Editing a minibinder against Crl

The target is the sigma factor-binding protein Crl from Moellerella wisconsensis.

Target sequence: MALPFDYSNGKYLKKFIDLGPYLRALKCQNDQYFFDSLVVCINTKIEPETREFWGWWLDLEKTDSEFVYRYQLGRYDNQGHWQAEPLDNHEVLSPIEQNIQDFHQRLCTVFDTLELKLLPSPQMTKFRLKLIA

Starting minibinder: MEKKYYAYRNVYGEPPLVFEFSDKEKFEAFKKALGYRALFFDNAEDFAAFVKFRGEPYKLIPVQ

A model of the two together, with the target as the first chain:
């Protein structure tokens, strides 16, 4: 049974695409939404086509009447895949954390405006929760 | 060869739009208007790395 006011995944895509250029619309399906961001280039001295990046990605899933989010940080490799890797370099970590915090504030604002619930995933670590709290 | 600037913006229902500028003043005005809603590249190398990352078609719009 559809709810009385908003039943379209396309309606959420329209809202999410305006949060910034991070939504990967072709990777979104069936109440699952994917965002990613390249933040720091690992080696600028190699060919642009082979460069790898530190950054983040976000899995956002609608379950019933609420959305559950999971941020992960890591490396975007030269084969086009995110690799979850620990990042100990504060000069690299700090800009990534700032980028996530800025994005998450905008995400929370949109959810408040829409009167929708946004909750952290149980799979997300306490460290990641602290970054965006 | 003139220096080029790029603004990348997702839009709903069509490929992302990439605005290509040769005029720095127009680029800076566009940057101010869109803010966080777009990504901005002040050189072709950074833009090339980004489009490889996205791996998706986009529509190039030269700005006069």
């Amino acid at each position: 049974m559809a709810l009385p006011f908003d039943y379209s995944n396309g309606k959420y895509l329209k809202k999410f695409i305006d949060l910034g250029p991070y939504l990967r619309a072709l990777k979104c399906q069936n109440d699952q939404y994917f965002f990613d961001s390249l933040v720091v280039c690992i080696n600028t001295k190699i060919e642009p086509e082979t460069r790898e990046f530190w950054g983040w990605w976000l899995d956002l899933e609608k379950t019933d009447s609420e959305f559950v989010y999971r941020y992960q940080l890591g490396r975007y490799d030269n084969q086009g895949h995110w690799q979850a890797e620990p990042l100990d370099n504060h000069e690299v970590l700090s800009p990534i954390e700032q980028n996530i915090q800025d994005f998450h504030q905008r995400l929370c604002t949109v959810f408040d405006t829409l009167e929708l619930k946004l909750l952290p995933s149980p799979q997300m670590t306490k460290f990641r929760l602290k970054l965006i709290a | 060869m003139e220096k080029k600037y790029y603004a990348y913006r997702n839009v709903y229902g069509e490929p992302p739009l990439v605005f290509e500028f040769s005029d720095k003043e127009k680029f800076e005005a566009f940057k101010k208007a869109l803010g966080y809603r777009a990504l901005f590249f002040d050189n072709a190398e950074d833009f090339a790395a980004f489009v490889k990352f996205r791996g998706e078609p986009y529509k190039l719009i030269p700005v006069q």

All structures and binding outcomes here come from computation, not from experiment.

1. Against the target, Arg9Ala + Arg37Ser makes for a far worse predicted binder. In the parent (the best design so far), both arginines lie at the edge of the interface near the target's Asp18. The variant cannot be placed on the target with confidence. Losing positive charge beside an aspartate may matter, but the edits cannot be judged separately.

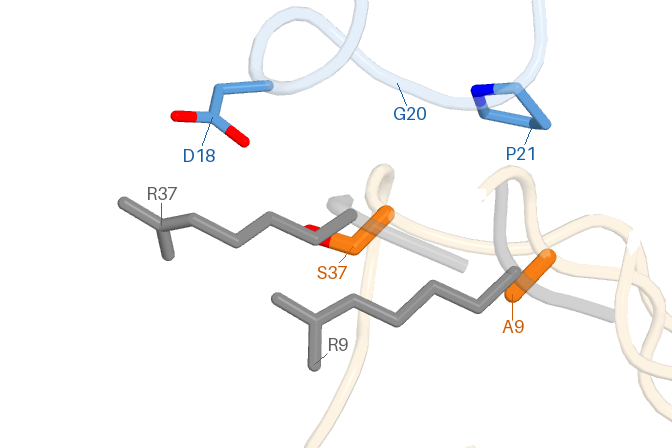
Arg9Ala + Arg37Ser near the target's Asp18, Gly20 and Pro21, with old side chains gray, new ones orange and target residues blue. These views use one predicted model apiece and draw its polar contacts as dashes; only those that persist from model to model count as bonds in the text.

2. Should Glu45Asp be adopted, the target is predicted to be held more tightly. The shorter side chain, in the binder's second helix, still rests on the target's Pro48 but gives up its salt bridge to Arg51. Binder Ala48 now reaches Pro48 too, and the backbone of binder Phe53 switches its hydrogen bond from the target's Tyr76 to Arg24. The helix may sit better, offsetting both that lost salt bridge and the one from binder Glu56 to Arg24. This variant becomes the parent.

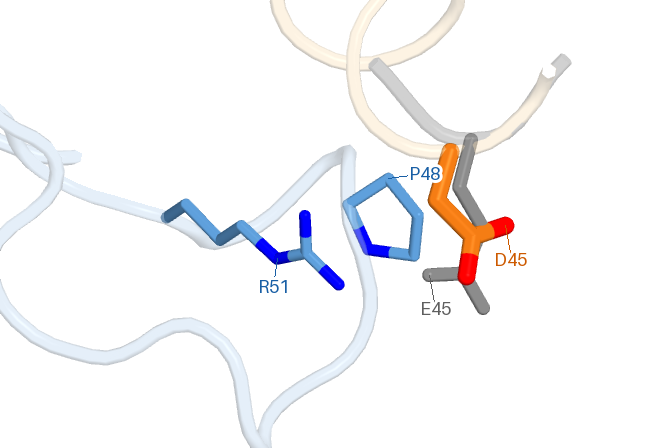
Glu45Asp beside the target's Pro48 and Arg51.

3. Tyr36Glu + Asp46Thr in the binder greatly weakens predicted binding. Tyr36, in a loop, lies against the target's Leu19 and Arg106, while Asp46 forms a salt bridge with Arg51. The edits remove an aromatic surface and a charge partner together, and the model finds no reliable binding position. Either loss could be responsible.

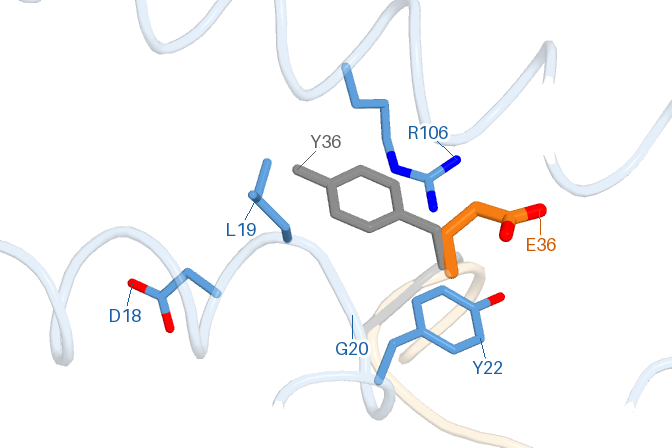
Tyr36Glu among the target's Asp18, Leu19, Tyr22 and Arg106.

4. Owing to Tyr36Pro, the modelled complex weakens sharply. Proline still touches the target's Arg106 but does not reach Leu19, and the backbone hydrogen bond of binder Phe53 returns from Arg24 to Tyr76. In this parent, the large tyrosine ring may help hold the binder in position.

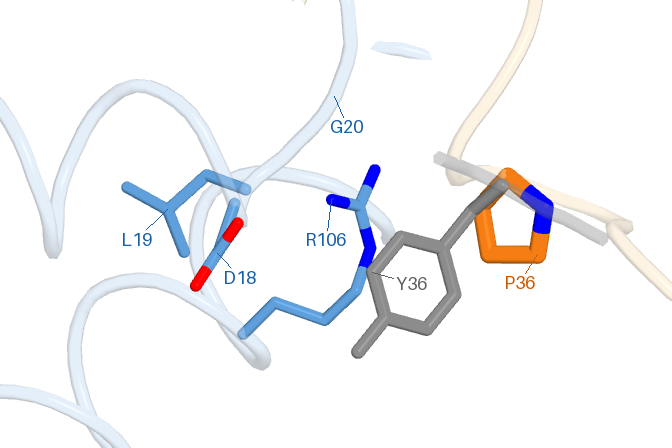
Tyr36Pro near the target's Leu19 and Arg106.

5. For Ala49Val, the prediction is a worse binder. Valine meets the same target residues as alanine, Pro48 and Phe53, but its neighbours shift. Binder Ala48 leaves Pro48, and binder Phe53 loses both Asp36 and its bond to Arg24. New salt bridges from binder Arg54 and Glu56 do not compensate. The branched side chain probably crowds a snug spot on the helix.

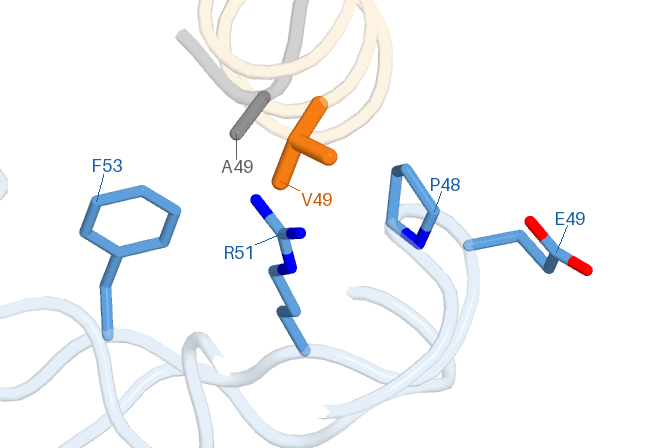
Ala49Val facing the target's Pro48, Glu49, Arg51 and Phe53.

6. The short version for Arg54Pro: likely much worse binding. Binder Arg54 donates hydrogen bonds to the target backbone at Pro21 and Leu23, and its own backbone bonds to Arg24, despite their like charges. Proline keeps no lasting contact, and binder Phe53 comes away from Arg24, Asp36 and Leu38. Proline cannot donate hydrogen bonds and may also distort the helix.

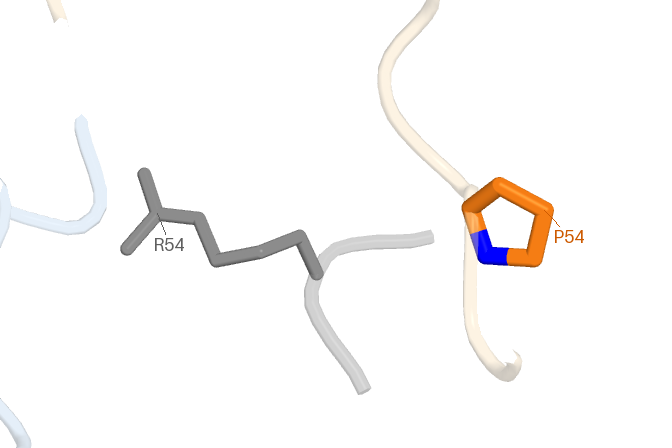
Arg54Pro, with the old binder laid onto the new pose and no target residue near enough to draw.

7. Against the target, Tyr36Met + Ala38Val + Phe53Trp makes for a much poorer predicted binder. No trustworthy complex emerges. In the parent, binder Phe53 nestles among the target's Asp36, Leu38 and Tyr76, where tryptophan may be too large. However, the variant also removes the ring that covers Leu19 and adds bulk near Pro21, so the cause remains open.

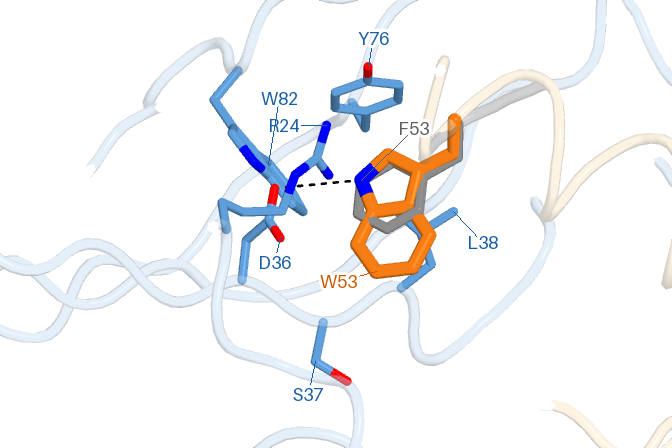
Phe53Trp among the target's Arg24, Asp36, Leu38, Tyr76 and Trp82.

8. Should Ala38Tyr be adopted, the target is expected to be held more weakly. This loop position only grazes the target's Pro21, whether it carries alanine or tyrosine. The only contact gained is between binder Glu56 and the target's Leu26, so the contacts do not explain the decline.

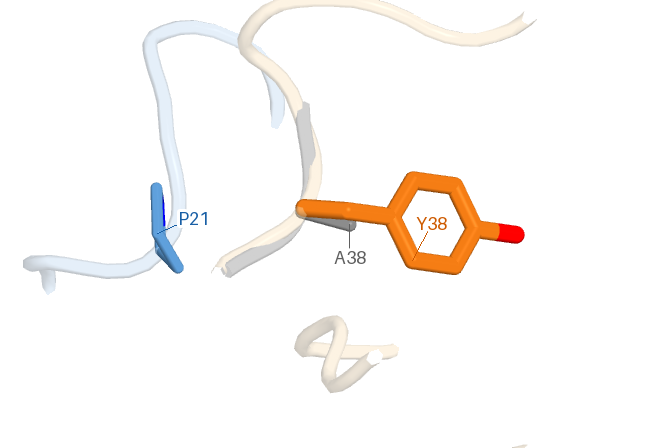
Ala38Tyr near the target's Pro21.

9. Tyr36His + Lys52Arg + Glu56Arg in the binder weakens computed binding. Arg52 adds hydrogen bonds to the target backbone at Glu49 and Asn78, and Arg56 settles against Leu26. But His36 loses Leu19, and binder Arg54 trades its bonds to Pro21 and Leu23 for a salt bridge with the target's Asp36. The new polar contacts appear to be worth less than those displaced.

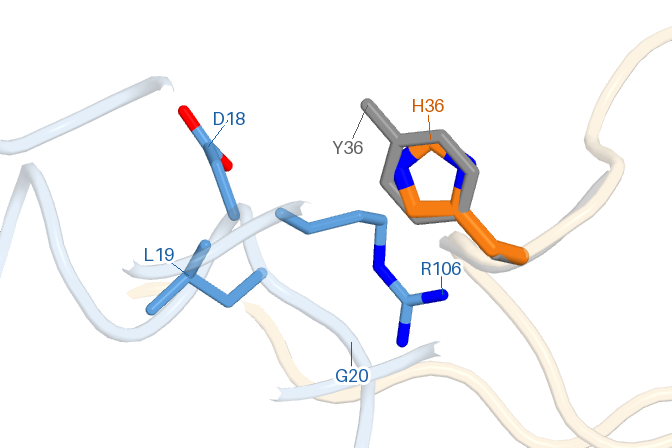
Tyr36His near the target's Leu19 and Arg106.

10. Owing to Asn10Leu + Ala48Gly + Arg54Asn, the predicted complex weakens. Leu10, in a loop, keeps the target's Pro21 and exchanges Ile17 for Leu23. Gly48 has no side chain to lay on Pro48, and the shorter Asn54 makes none of arginine's hydrogen bonds. Binder Phe53 also loses its bond to Arg24. These losses along the helix could mask any benefit from leucine.

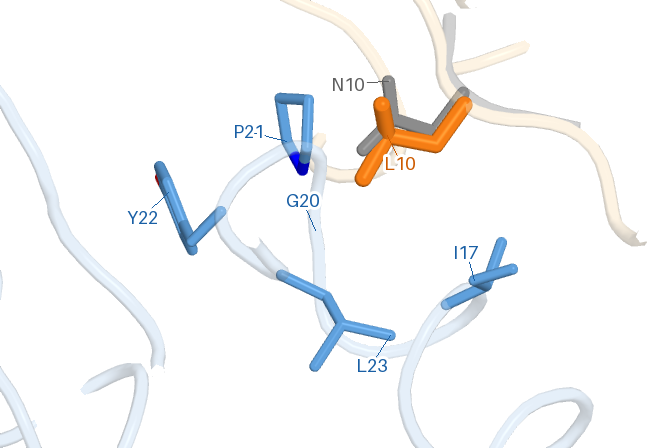
Asn10Leu beside the target's Ile17, Pro21 and Leu23.

11. Arg37Asn probably gives a worse binder, according to the model. Both side chains merely brush the target around Asp18 and Pro21, and no firm contact disappears. One possible explanation is longer-range attraction between arginine and Asp18, which neutral asparagine cannot supply.

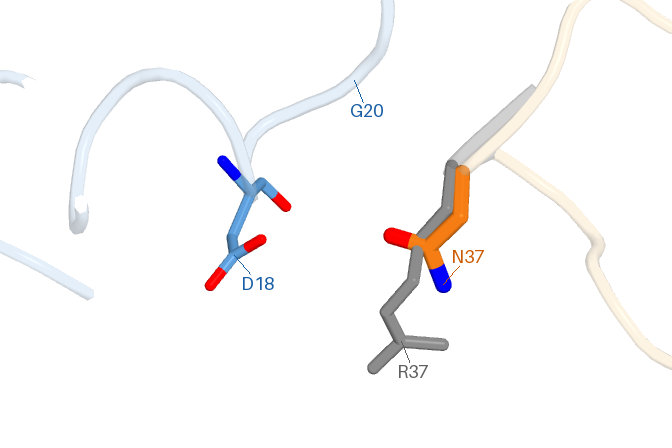
Arg37Asn near the target's Asp18 and Gly20.

12. The short version for Tyr8Ile + Asn10Val + Lys52Asn: predicted binding falls steeply. Tyr8, on the first strand, lies against the target's Pro21, which isoleucine hardly reaches. Val10 preserves the contacts with Ile17 and Pro21, and Asn52 adds a hydrogen bond to the Glu49 backbone. Meanwhile binder Phe53 loses its bond to Arg24, and binder Arg54 its bond to Leu23. Aromatic rings pack well on proline, so removing Tyr8 is a plausible but unproven cause.

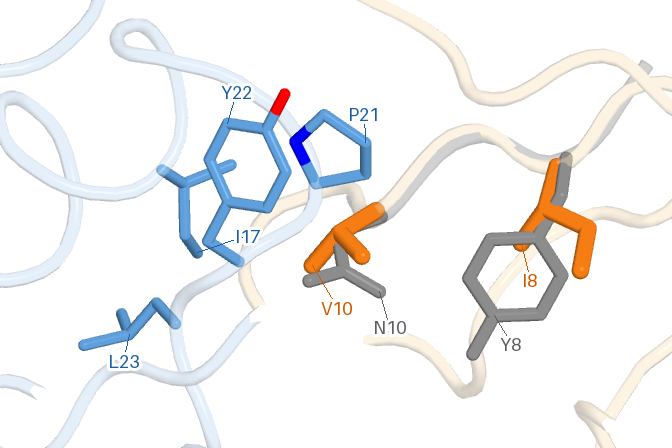
Tyr8Ile + Asn10Val beside the target's Ile17, Pro21, Tyr22 and Leu23.

13. Against the target, Asn10Leu + Asp45Trp makes for a better predicted binder. Leu10 keeps the target's Ile17 and Pro21 and adds Leu23, a nonpolar patch well suited to leucine. Trp45 spreads from Pro48 onto Glu47. Unlike in variant 10, leucine arrives with Ala48 and Arg54 intact. Either edit may supply the gain, and both pass into the new parent.

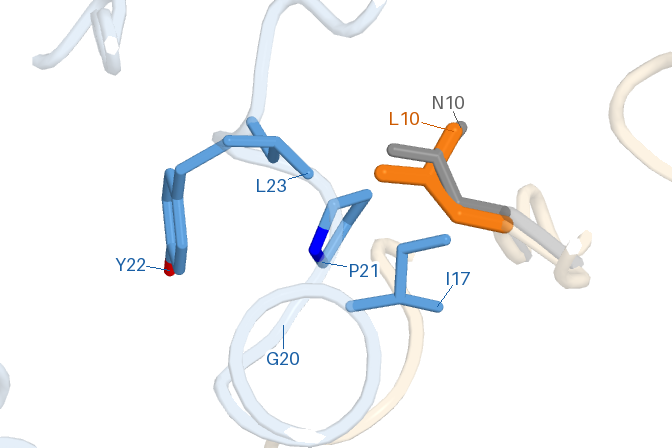
Asn10Leu against the target's Ile17, Pro21 and Leu23.

14. Should Arg37His + Glu56Arg be adopted, the modelled hold on the target will be far weaker. His37 touches the target's Asp18 and bonds to its backbone, while Arg56 contacts Leu26. Yet binder Leu10 leaves Ile17, and binder Phe53 loses Asp36 and its bond to Arg24. The variant again removes the positive charge near Asp18, and it adds one near Arg24, formerly a partner of Glu56. Either change could unsettle the fit.

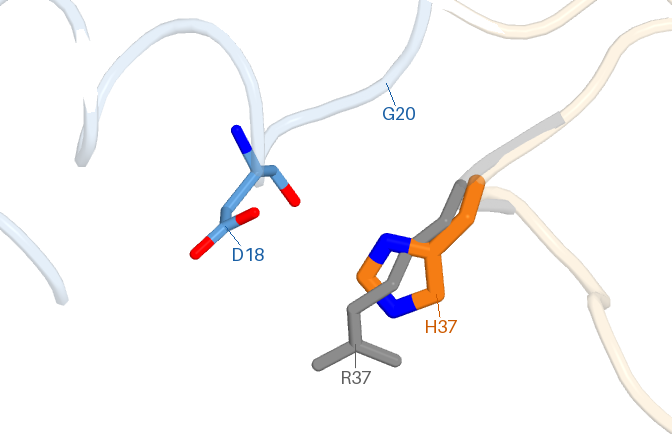
Arg37His beside the target's Asp18 and Gly20.

15. Tyr12Asn in the binder severely weakens predicted binding. From its loop, Tyr12 lies along a target helix, covering Gly10, Leu13, Lys14 and Ile17. Asparagine reaches only Lys14 and Ile17. Farther away, binder Phe53 loses Trp82 and binder Arg54 loses its bond to Pro21. The broad ring seems to anchor this side of the interface.

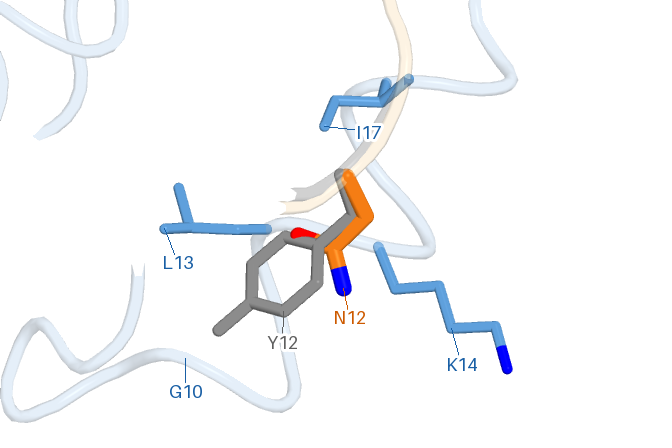
Tyr12Asn along the target's Gly10, Leu13, Lys14 and Ile17.

16. Owing to Tyr36Pro + Leu39Ala + Ala48Ile, the computed complex strengthens. Pro36 again keeps only the target's Arg106, while Ala39, on the third strand, still touches Pro21. Ile48 extends from Pro48 onto Glu49, although binder Trp45 leaves Glu47. Binder Phe50 now meets Pro21, perhaps using room vacated by leucine, and binder Phe53 gains Ser37. Tyr36Pro alone was very costly in an earlier parent, so its effect apparently depends on the surrounding residues. All three edits carry forward.

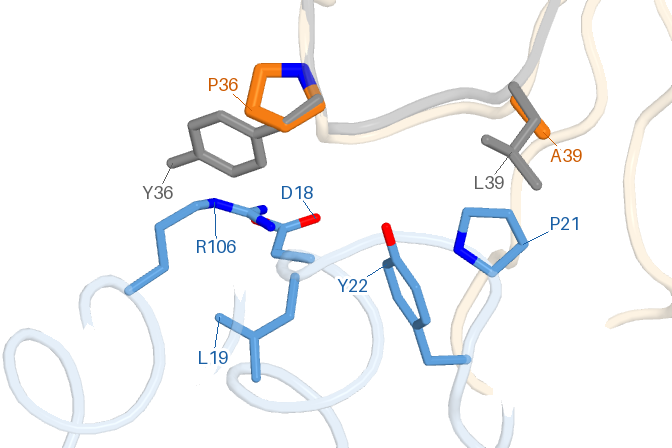
Tyr36Pro + Leu39Ala near the target's Leu19, Pro21 and Arg106.

17. By prediction, Asp23Ser + Ala49Ser + Phe50Tyr is probably a neutral change. Binder position 23 makes no stable target contact either way. Ser49 keeps alanine's contacts and bonds to the target backbone at Pro48. Tyr50 replaces packing on Pro21 with a bond to its backbone, and binder Ala39 loses Pro21. The new hydrogen bonds may only repay the lost packing and the cost of taking hydroxyl groups out of water. The parent stays.

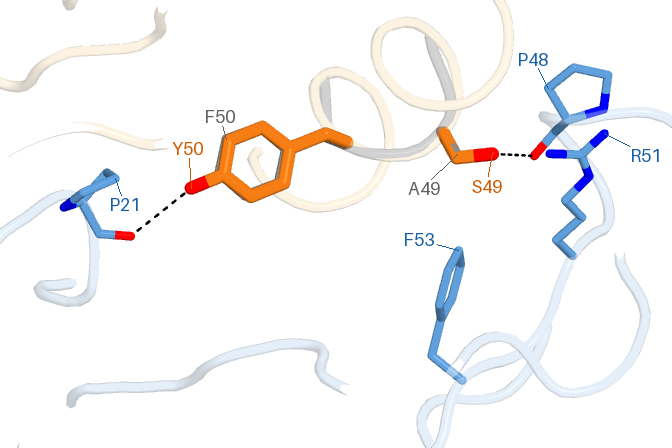
Ala49Ser + Phe50Tyr near the target's Pro21, Pro48, Arg51 and Phe53.

18. The short version for Trp45Asp + Val51Ile: likely no change in modelled binding. Asp45 still touches the target's Pro48 and forms a salt bridge with Arg51, while binder position 51 stays off the interface. Binder Leu10 gains contact with Leu23. Tryptophan thus appears dispensable here, with charge pairing perhaps standing in for its bulk. The parent keeps Trp45 and Val51.

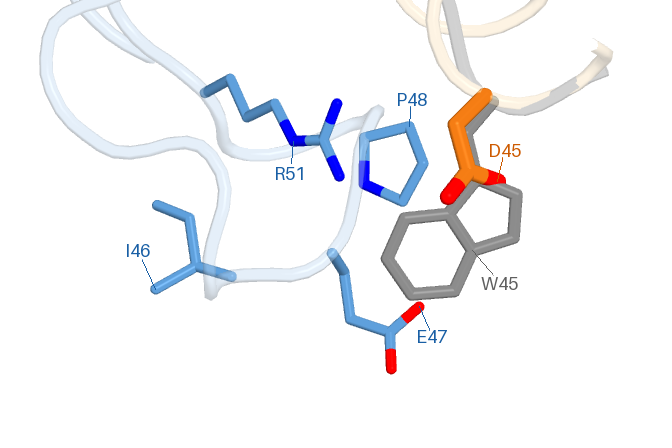
Trp45Asp beside the target's Glu47, Pro48 and Arg51.

19. Against the target, Val11Ala + Ile48Phe + Phe53Tyr makes for a far worse predicted binder. Position 11 only skims the target's Ile17 before and after. Phe48 loses Glu49 and scarcely meets Pro48. Tyr53 keeps Leu38 and Tyr76 but leaves Asp36, Ser37 and Trp82, making new hydrogen bonds to the target backbone at Glu49 and Arg51. Its hydroxyl may draw the ring out of its pocket, though the poor fit of Phe48 could matter as much.

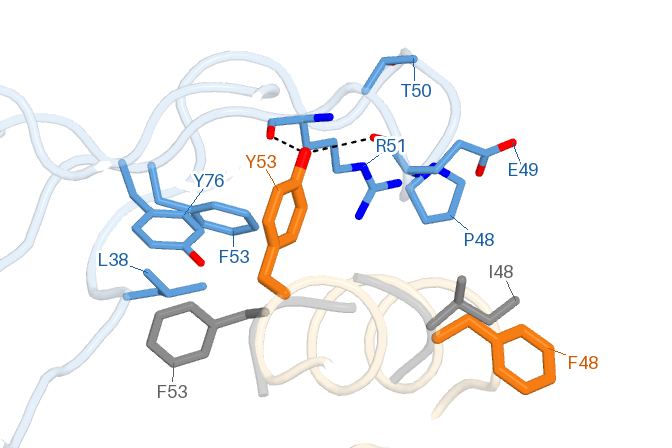
Ile48Phe + Phe53Tyr among the target's Leu38, Pro48, Glu49, Arg51, Phe53 and Tyr76.

The best design overall is variant 16, which differs from the start by Asn10Leu + Tyr36Pro + Leu39Ala + Glu45Trp + Ala48Ile. Its interface is modelled with confidence, and its predicted binding is far better than that of the starting design.

Final sequence: MEKKYYAYRLVYGEPPLVFEFSDKEKFEAFKKALGPRAAFFDNAWDFIAFVKFRGEPYKLIPVQ

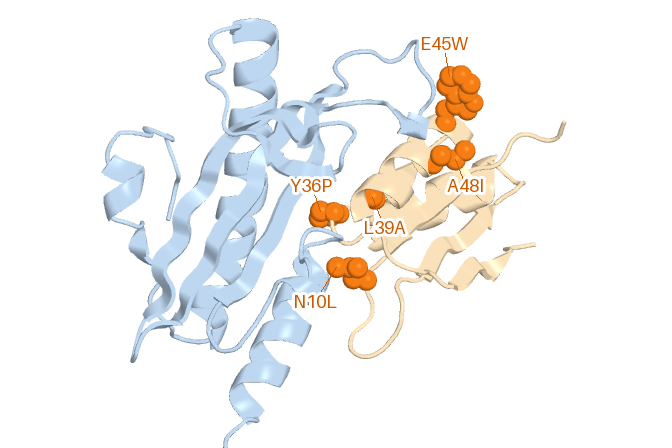
The whole final complex, with the target pale blue, the binder pale orange and side chains that differ from the start as orange spheres.

The predictions favor a binder that covers the target's helix from Gly10 to Ile17 with Tyr12 and surrounds its Pro21 with largely nonpolar side chains: Tyr8, Leu10, Ala39 and Phe50. On the second helix, they favor Phe53 in the pocket lined by the target's Leu38, Tyr76 and Trp82, with Arg54 bonding to the backbone at Pro21 and Leu23. Around the target's Pro48, the preferred binder residues are isoleucine at 48, a small side chain at 49 and either tryptophan or aspartate at 45, with Asp46 pairing with the target's Arg51.

The predictions argue against shrinking binder Tyr12, replacing Arg54 or Arg37, and placing valine at 49 or tyrosine at 38. Larger rings at 53 also look risky, though they appear only alongside other edits, and proline at 36 is favored only in combination. Extra hydrogen bonds and salt bridges bring no predicted gain when binder Phe53 and Arg54 lose their hold.